# Designing a minibinder against a bacterial DUF4242 protein

An arginine juts from a helix of our target, a bacterial DUF4242 domain-containing protein, offering both a positive charge and a long flank to pack against. Beside this largely basic helix lie loops with hydrophobic side chains. Every structure and binding effect described here is computed, and none is measured.

Target sequence: MPKYIIERDVPGVGSLSLREQKAGALKSLRAVKELGIQWQQSYICGNKTFCVYIADNKDIVRKHAERSGFPATKITEVKTMHDPTTAEMPINESTPDPPID

Starting binder, 89 residues: SRLKRLLRKLKNYLEEKMKQGQAMLMGENIRSFIKQNPELKEEIERRGLTPDQFVNKAMDVVIDAERKEESLDTIMERVLELLEKYKAQ

Each round mutates the running best, initially this starting binder.

## Round 1

Binder Ile63 rests on target Arg19, Lys22 and Ala23, while binder Arg67 touches Leu26, close to the like-charged Lys22. What should I63V/R67E do?

Computed binding goes down. Glu67 forms a salt bridge with target Lys22, and Val63 keeps the same neighbours. Perhaps the smaller valine loses more in packing than the bridge repays.

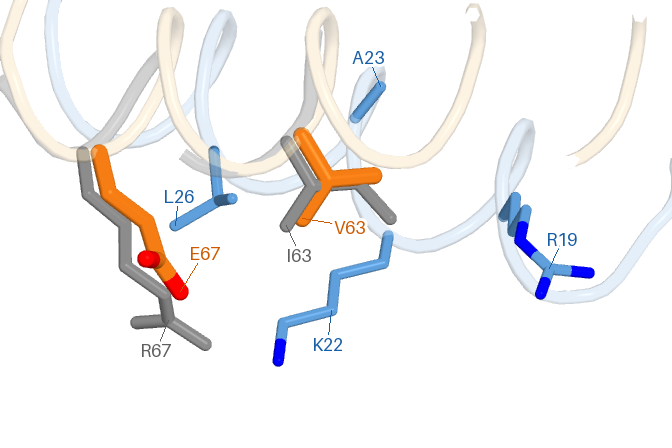
I63V/R67E beside target Arg19, Lys22, Ala23 and Leu26, with old side chains gray, new ones orange and target residues blue. The close-ups each come from a single predicted structure, whose polar contacts are dashed; a bond that most other predictions lack is treated as absent in the text.

## Round 2

Binder Ala23 touches target Phe70, and binder Glu66 lies against Leu26 and Lys27 while pairing with Arg30. How does A23F/E66Q fare?

It is predicted to be neutral and is not kept. Phe23 meets target Ala23, Gly24 and Lys27 instead, while Gln66 retains only Leu26. New aromatic packing may offset the lost salt bridge.

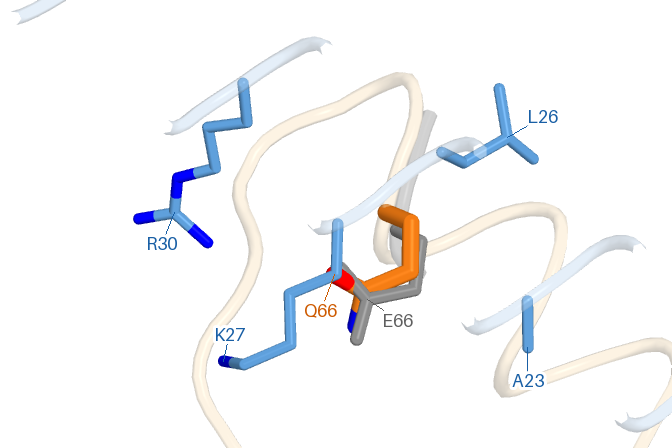
E66Q with target Ala23, Leu26, Lys27 and Arg30.

## Round 3

What about A23I/D60E, which alters the alanine on target Phe70 and the aspartate paired with target Arg19?

The variant comes out far behind in the prediction, with no reliable placement on the target. A branched side chain might crowd the loop, or a longer acid might misalign the bridge.

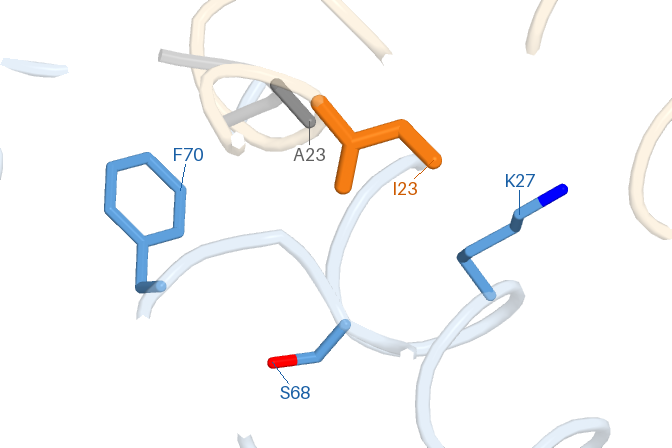
A23I with target Lys27, Ser68 and Phe70.

## Round 4

Binder Ala23 and Glu69 lean on target Phe70 and Arg30, respectively. What follows from A23Q/E69Q?

The pair is expected to reduce affinity. Both contacts survive and Gln23 adds target Lys27, but binder Met24 leaves target Leu16. That lost hydrophobic contact could be responsible, as could removing an acid near a basic helix.

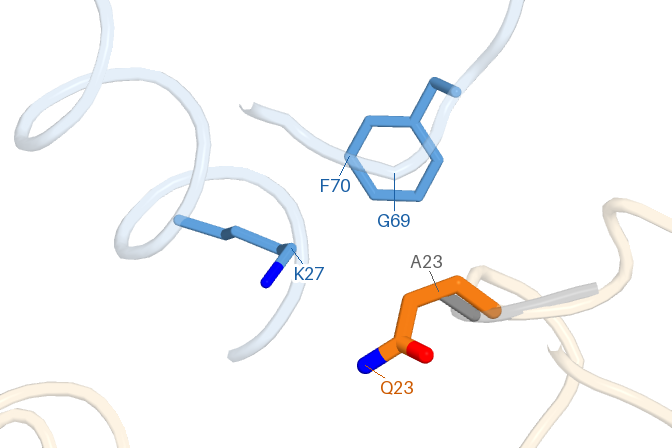
A23Q with target Lys27, Gly69 and Phe70.

## Round 5

Binder Met26 grazes target Glu20, and binder Glu66 pairs with Arg30. Where does M26G/E66K land?

It is predicted to be severely harmful, and no trustworthy complex emerges. Lysine would face the positive target Lys27 and Arg30, and glycine may loosen the binder's second helix, so either could contribute.

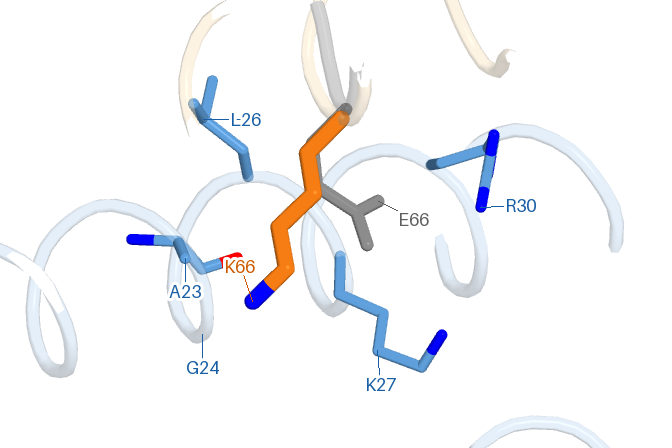
E66K, laid onto the earlier design's pose, with target Ala23, Gly24, Leu26, Lys27 and Arg30.

## Round 6

The backbone of binder Glu28 hydrogen-bonds to target Glu20, Arg67 sits near target Lys22, and Glu70 skims target Arg30. Does E28K/R67K/E70N change anything?

Computed binding stays about level, and the running best stands. The contacts persist too, plausibly because a backbone bond can survive a side-chain swap and Lys67 preserves arginine's charge.

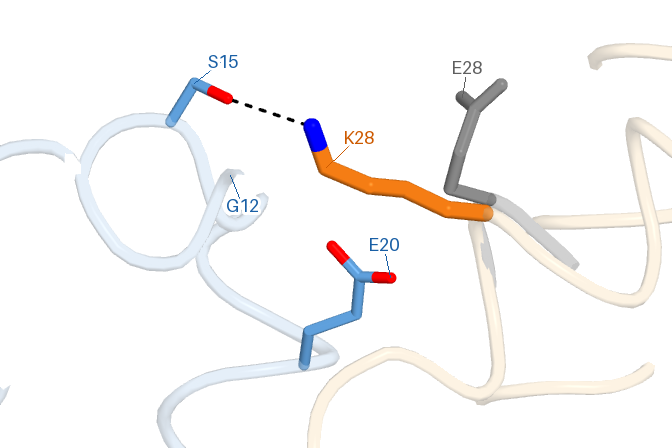
E28K with target Gly12, Ser15 and Glu20.

## Round 7

M26I/E66M/E69D replaces the methionine near target Glu20 and the glutamates touching target Arg30. What would you expect?

The set is predicted to be strongly deleterious, leaving the binding mode uncertain. Losing Glu66's charge seems an incomplete explanation, since the variant carrying Gln66 holds level.

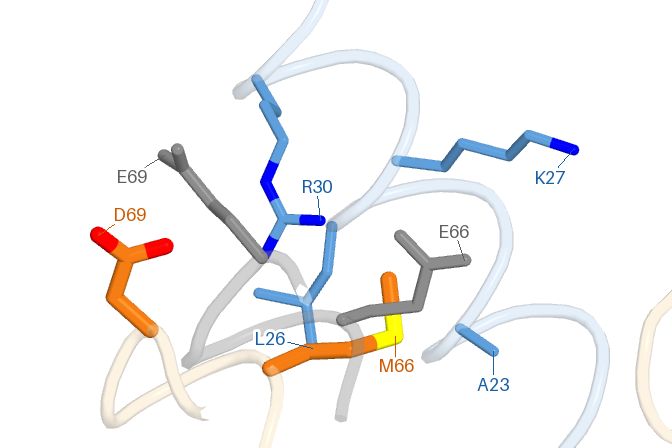
E66M/E69D with target Ala23, Leu26, Lys27 and Arg30.

## Round 8

Binder Leu25 brushes the target loop around Val13, Asn56 hydrogen-bonds to target Arg19, and Glu66 bridges to target Arg30. How will L25M/N56D/E66G compare?

It falls far behind in the prediction, without a convincing docked structure. Glycine removes Glu66's side chain and may weaken its helix, though no mutation is tested alone.

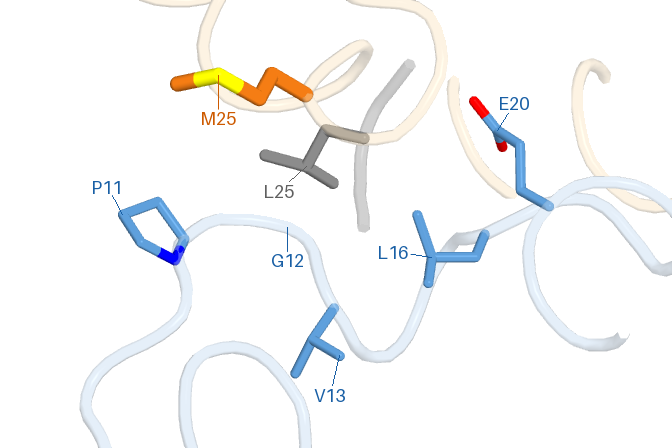
L25M with target Pro11, Gly12, Val13, Leu16 and Glu20.

## Round 9

Binder Met24 nestles among target Val13, Leu16 and Phe70, while binder Ile63 lies on the target helix. What does M24Y/I63Q bring?

Computed binding drops sharply, and the binder cannot be placed with confidence. Tyrosine may be too bulky for its niche, or glutamine too polar to replace isoleucine.

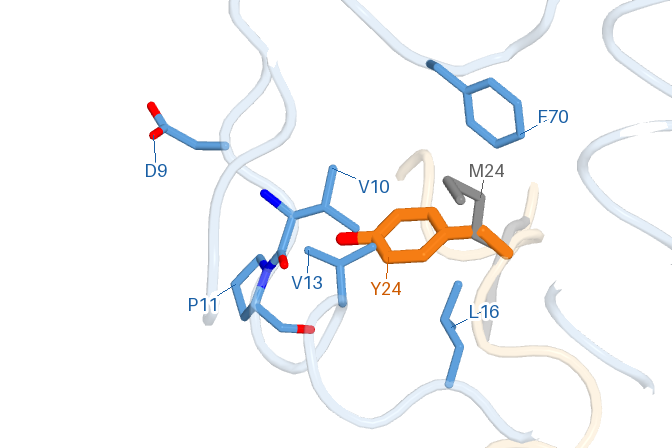
M24Y, laid onto the earlier design's pose, with target residues including Val13, Leu16 and Phe70.

## Round 10

Binder Glu28 bonds through its backbone to target Glu20, and Asn56 hydrogen-bonds to target Arg19. What if acid and amide trade places, in E28Q/N56D?

This is predicted to be beneficial and becomes the running best. Asp56 gains a salt bridge with Arg19, while Gln28 keeps the backbone bond. The bridge is a likely contributor, although removing a negative charge near Glu20 may also help.

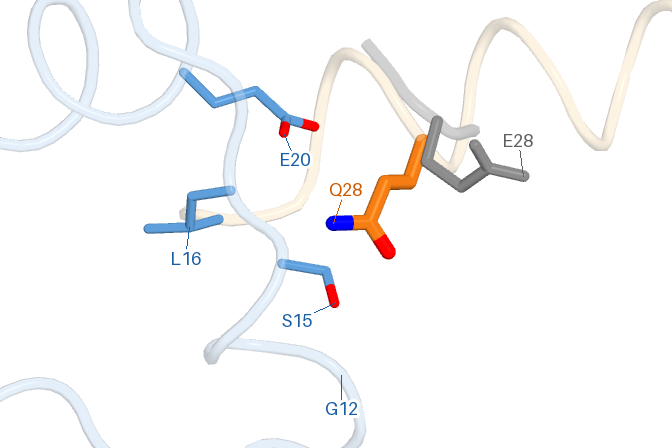
E28Q with target Gly12, Ser15, Leu16 and Glu20.

## Round 11

Binder Met26 only skirts target Glu20, and binder Ala65 has no lasting contact. Will M26L/A65G matter?

The variant comes out ahead in the prediction, and both mutations are carried forward. The new leucine still grazes Glu20, Gly65 just reaches target Arg30, and binder Ala23 loses a contact with target Lys27. These contacts do not explain the gain.

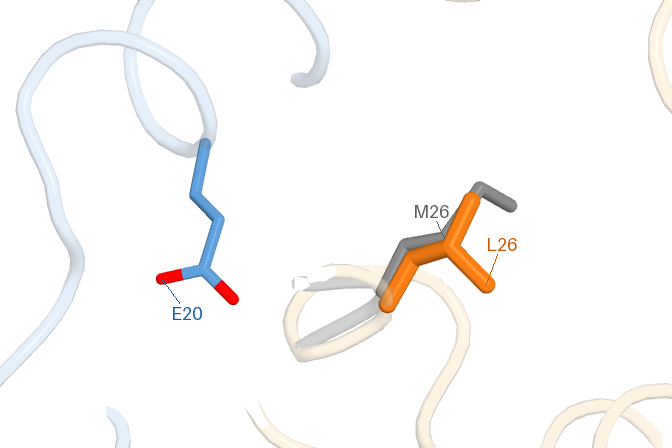
M26L with target Glu20.

## Round 12

Binder Gln28 now bonds to target Glu20 through both backbone and side chain, and Asp56 pairs with target Arg19. What happens with Q28A/D56N?

Computed binding goes down. The side-chain hydrogen bond and salt bridge disappear, and binder Met24 slips off target Val13. The polar losses probably matter, but their shares cannot be separated.

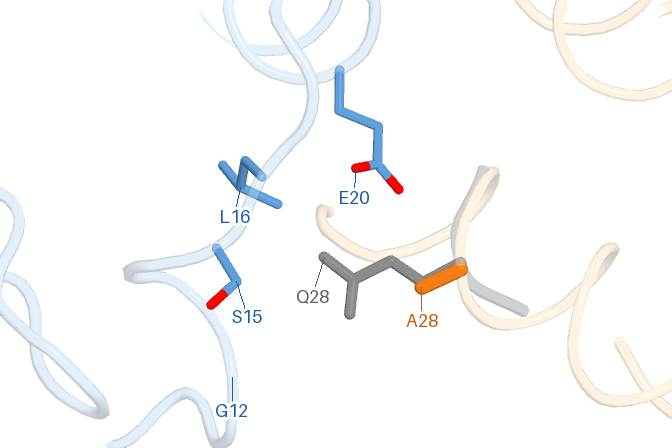
Q28A with target Gly12, Ser15, Leu16 and Glu20.

## Round 13

Binder Asp56 pairs with target Arg19, Arg67 touches target Leu26, and Glu69 now holds target Arg30 and bridges to Lys33. How do the aromatics of D56Y/R67Y/E69W perform?

They are expected to reduce affinity greatly. Tyr56 hardly reaches Arg19, Tyr67 stays on Leu26, and Trp69 spreads over target Arg30, Lys33 and Glu34. Added bulk apparently cannot replace the lost salt bridges.

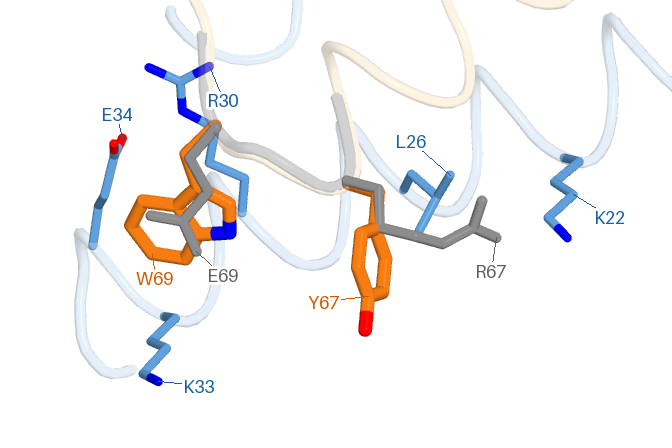
R67Y/E69W with target Lys22, Leu26, Arg30, Lys33 and Glu34.

## Round 14

Binder Gly21 lightly meets target Gly69 and Pro71, Asp56 bridges to target Arg19, and Arg67 neighbours target Lys22. And G21A/D56M/R67K?

The combination is predicted to be harmful. Ala21 settles against Pro71 and Lys67 behaves like the arginine, but Met56 touches Arg19 without pairing charges. This again suggests that the acid at binder position 56 matters.

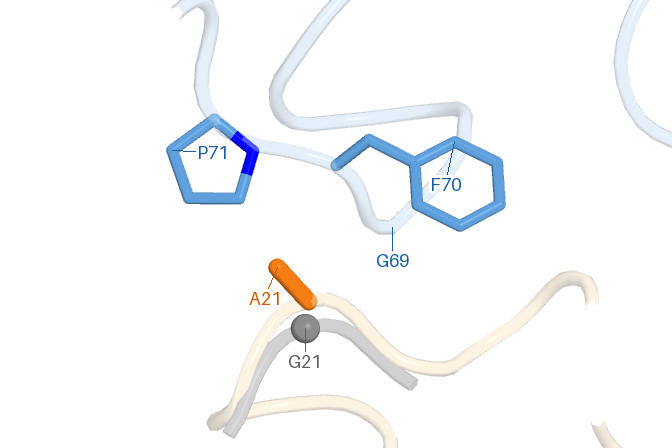
G21A with target Gly69, Phe70 and Pro71.

## Round 15

Binder Lys4, Ser32 and Lys85 make no consistent contact with the target. What comes of K4R/S32D/K85S?

Computed binding goes up, giving a new running best. The new residues also lack steady contacts. Elsewhere, binder Ala23 gains a backbone-to-backbone hydrogen bond with target Gly69, Met24 leaves target Val13, and Gln28 loses its side-chain bond to target Glu20. The effect may be indirect, and its cause is unclear.

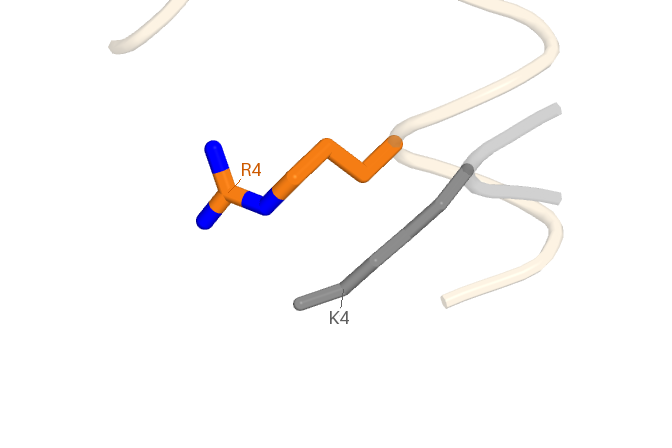
K4R, with the old binder laid onto the new pose and no target residue near enough to draw.

## Round 16

Binder Ala23 sits on target Gly69 and Phe70, Leu25 touches target Val10, and the Gly27 backbone bonds to target Glu20. Which way does A23G/L25F/G27K go?

It comes out behind in the prediction. Phe25 extends across target Val10, Gly12, Val13 and Leu16, Lys27 leans on Glu20, and neighbouring binder residues gain contacts. However, Gly23 lets go of the target, and binder Asp60 loses its packing against Arg19. Those losses may outweigh the additions.

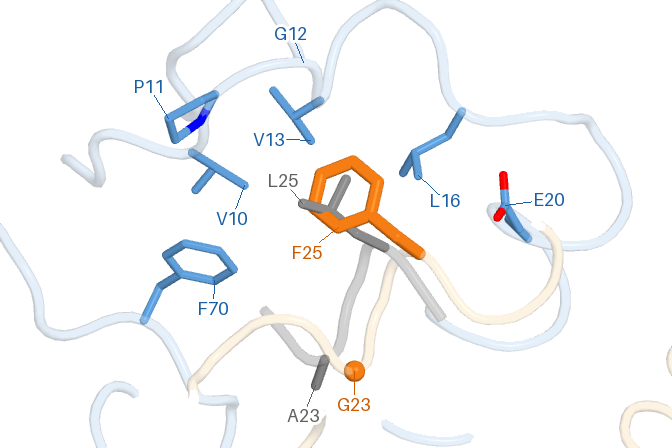
A23G/L25F with target residues including Val10, Val13, Leu16 and Phe70.

## What the target wants

The best design comes from round 15, carries K4R/M26L/E28Q/S32D/N56D/A65G/K85S, and finishes far ahead of the start in the prediction, with a confidently modelled interface.

Final sequence: SRLRRLLRKLKNYLEEKMKQGQAMLLGQNIRDFIKQNPELKEEIERRGLTPDQFVDKAMDVVIDGERKEESLDTIMERVLELLESYKAQ

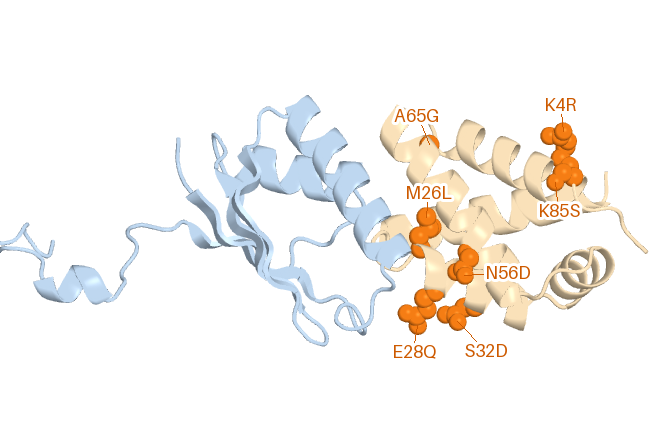
The final complex, with the target pale blue, the binder pale orange and side chains that differ from the start as orange spheres.

The predictions favor acids along the target's basic helix: binder Asp56 and Asp60 at Arg19, Glu66 at Lys27 and Arg30, and Glu69 at Lys33. Between them, the hydrophobic binder residues Met59 and Ile63 cover the helix.

They also favor keeping binder Ala23, Met24 and Leu25, modest nonpolar side chains that meet target Gly69, Phe70 and Val10. Binder positions 27 and 28 hold target Glu20 through the backbone, a bond that survives every side chain tried there.

The predictions argue against removing the charge from binder Asp56, exchanging salt bridges for aromatic bulk, shrinking Ile63 or making it polar, and putting lysine, methionine or glycine at position 66. Each warning is an inference from mutations made in combination.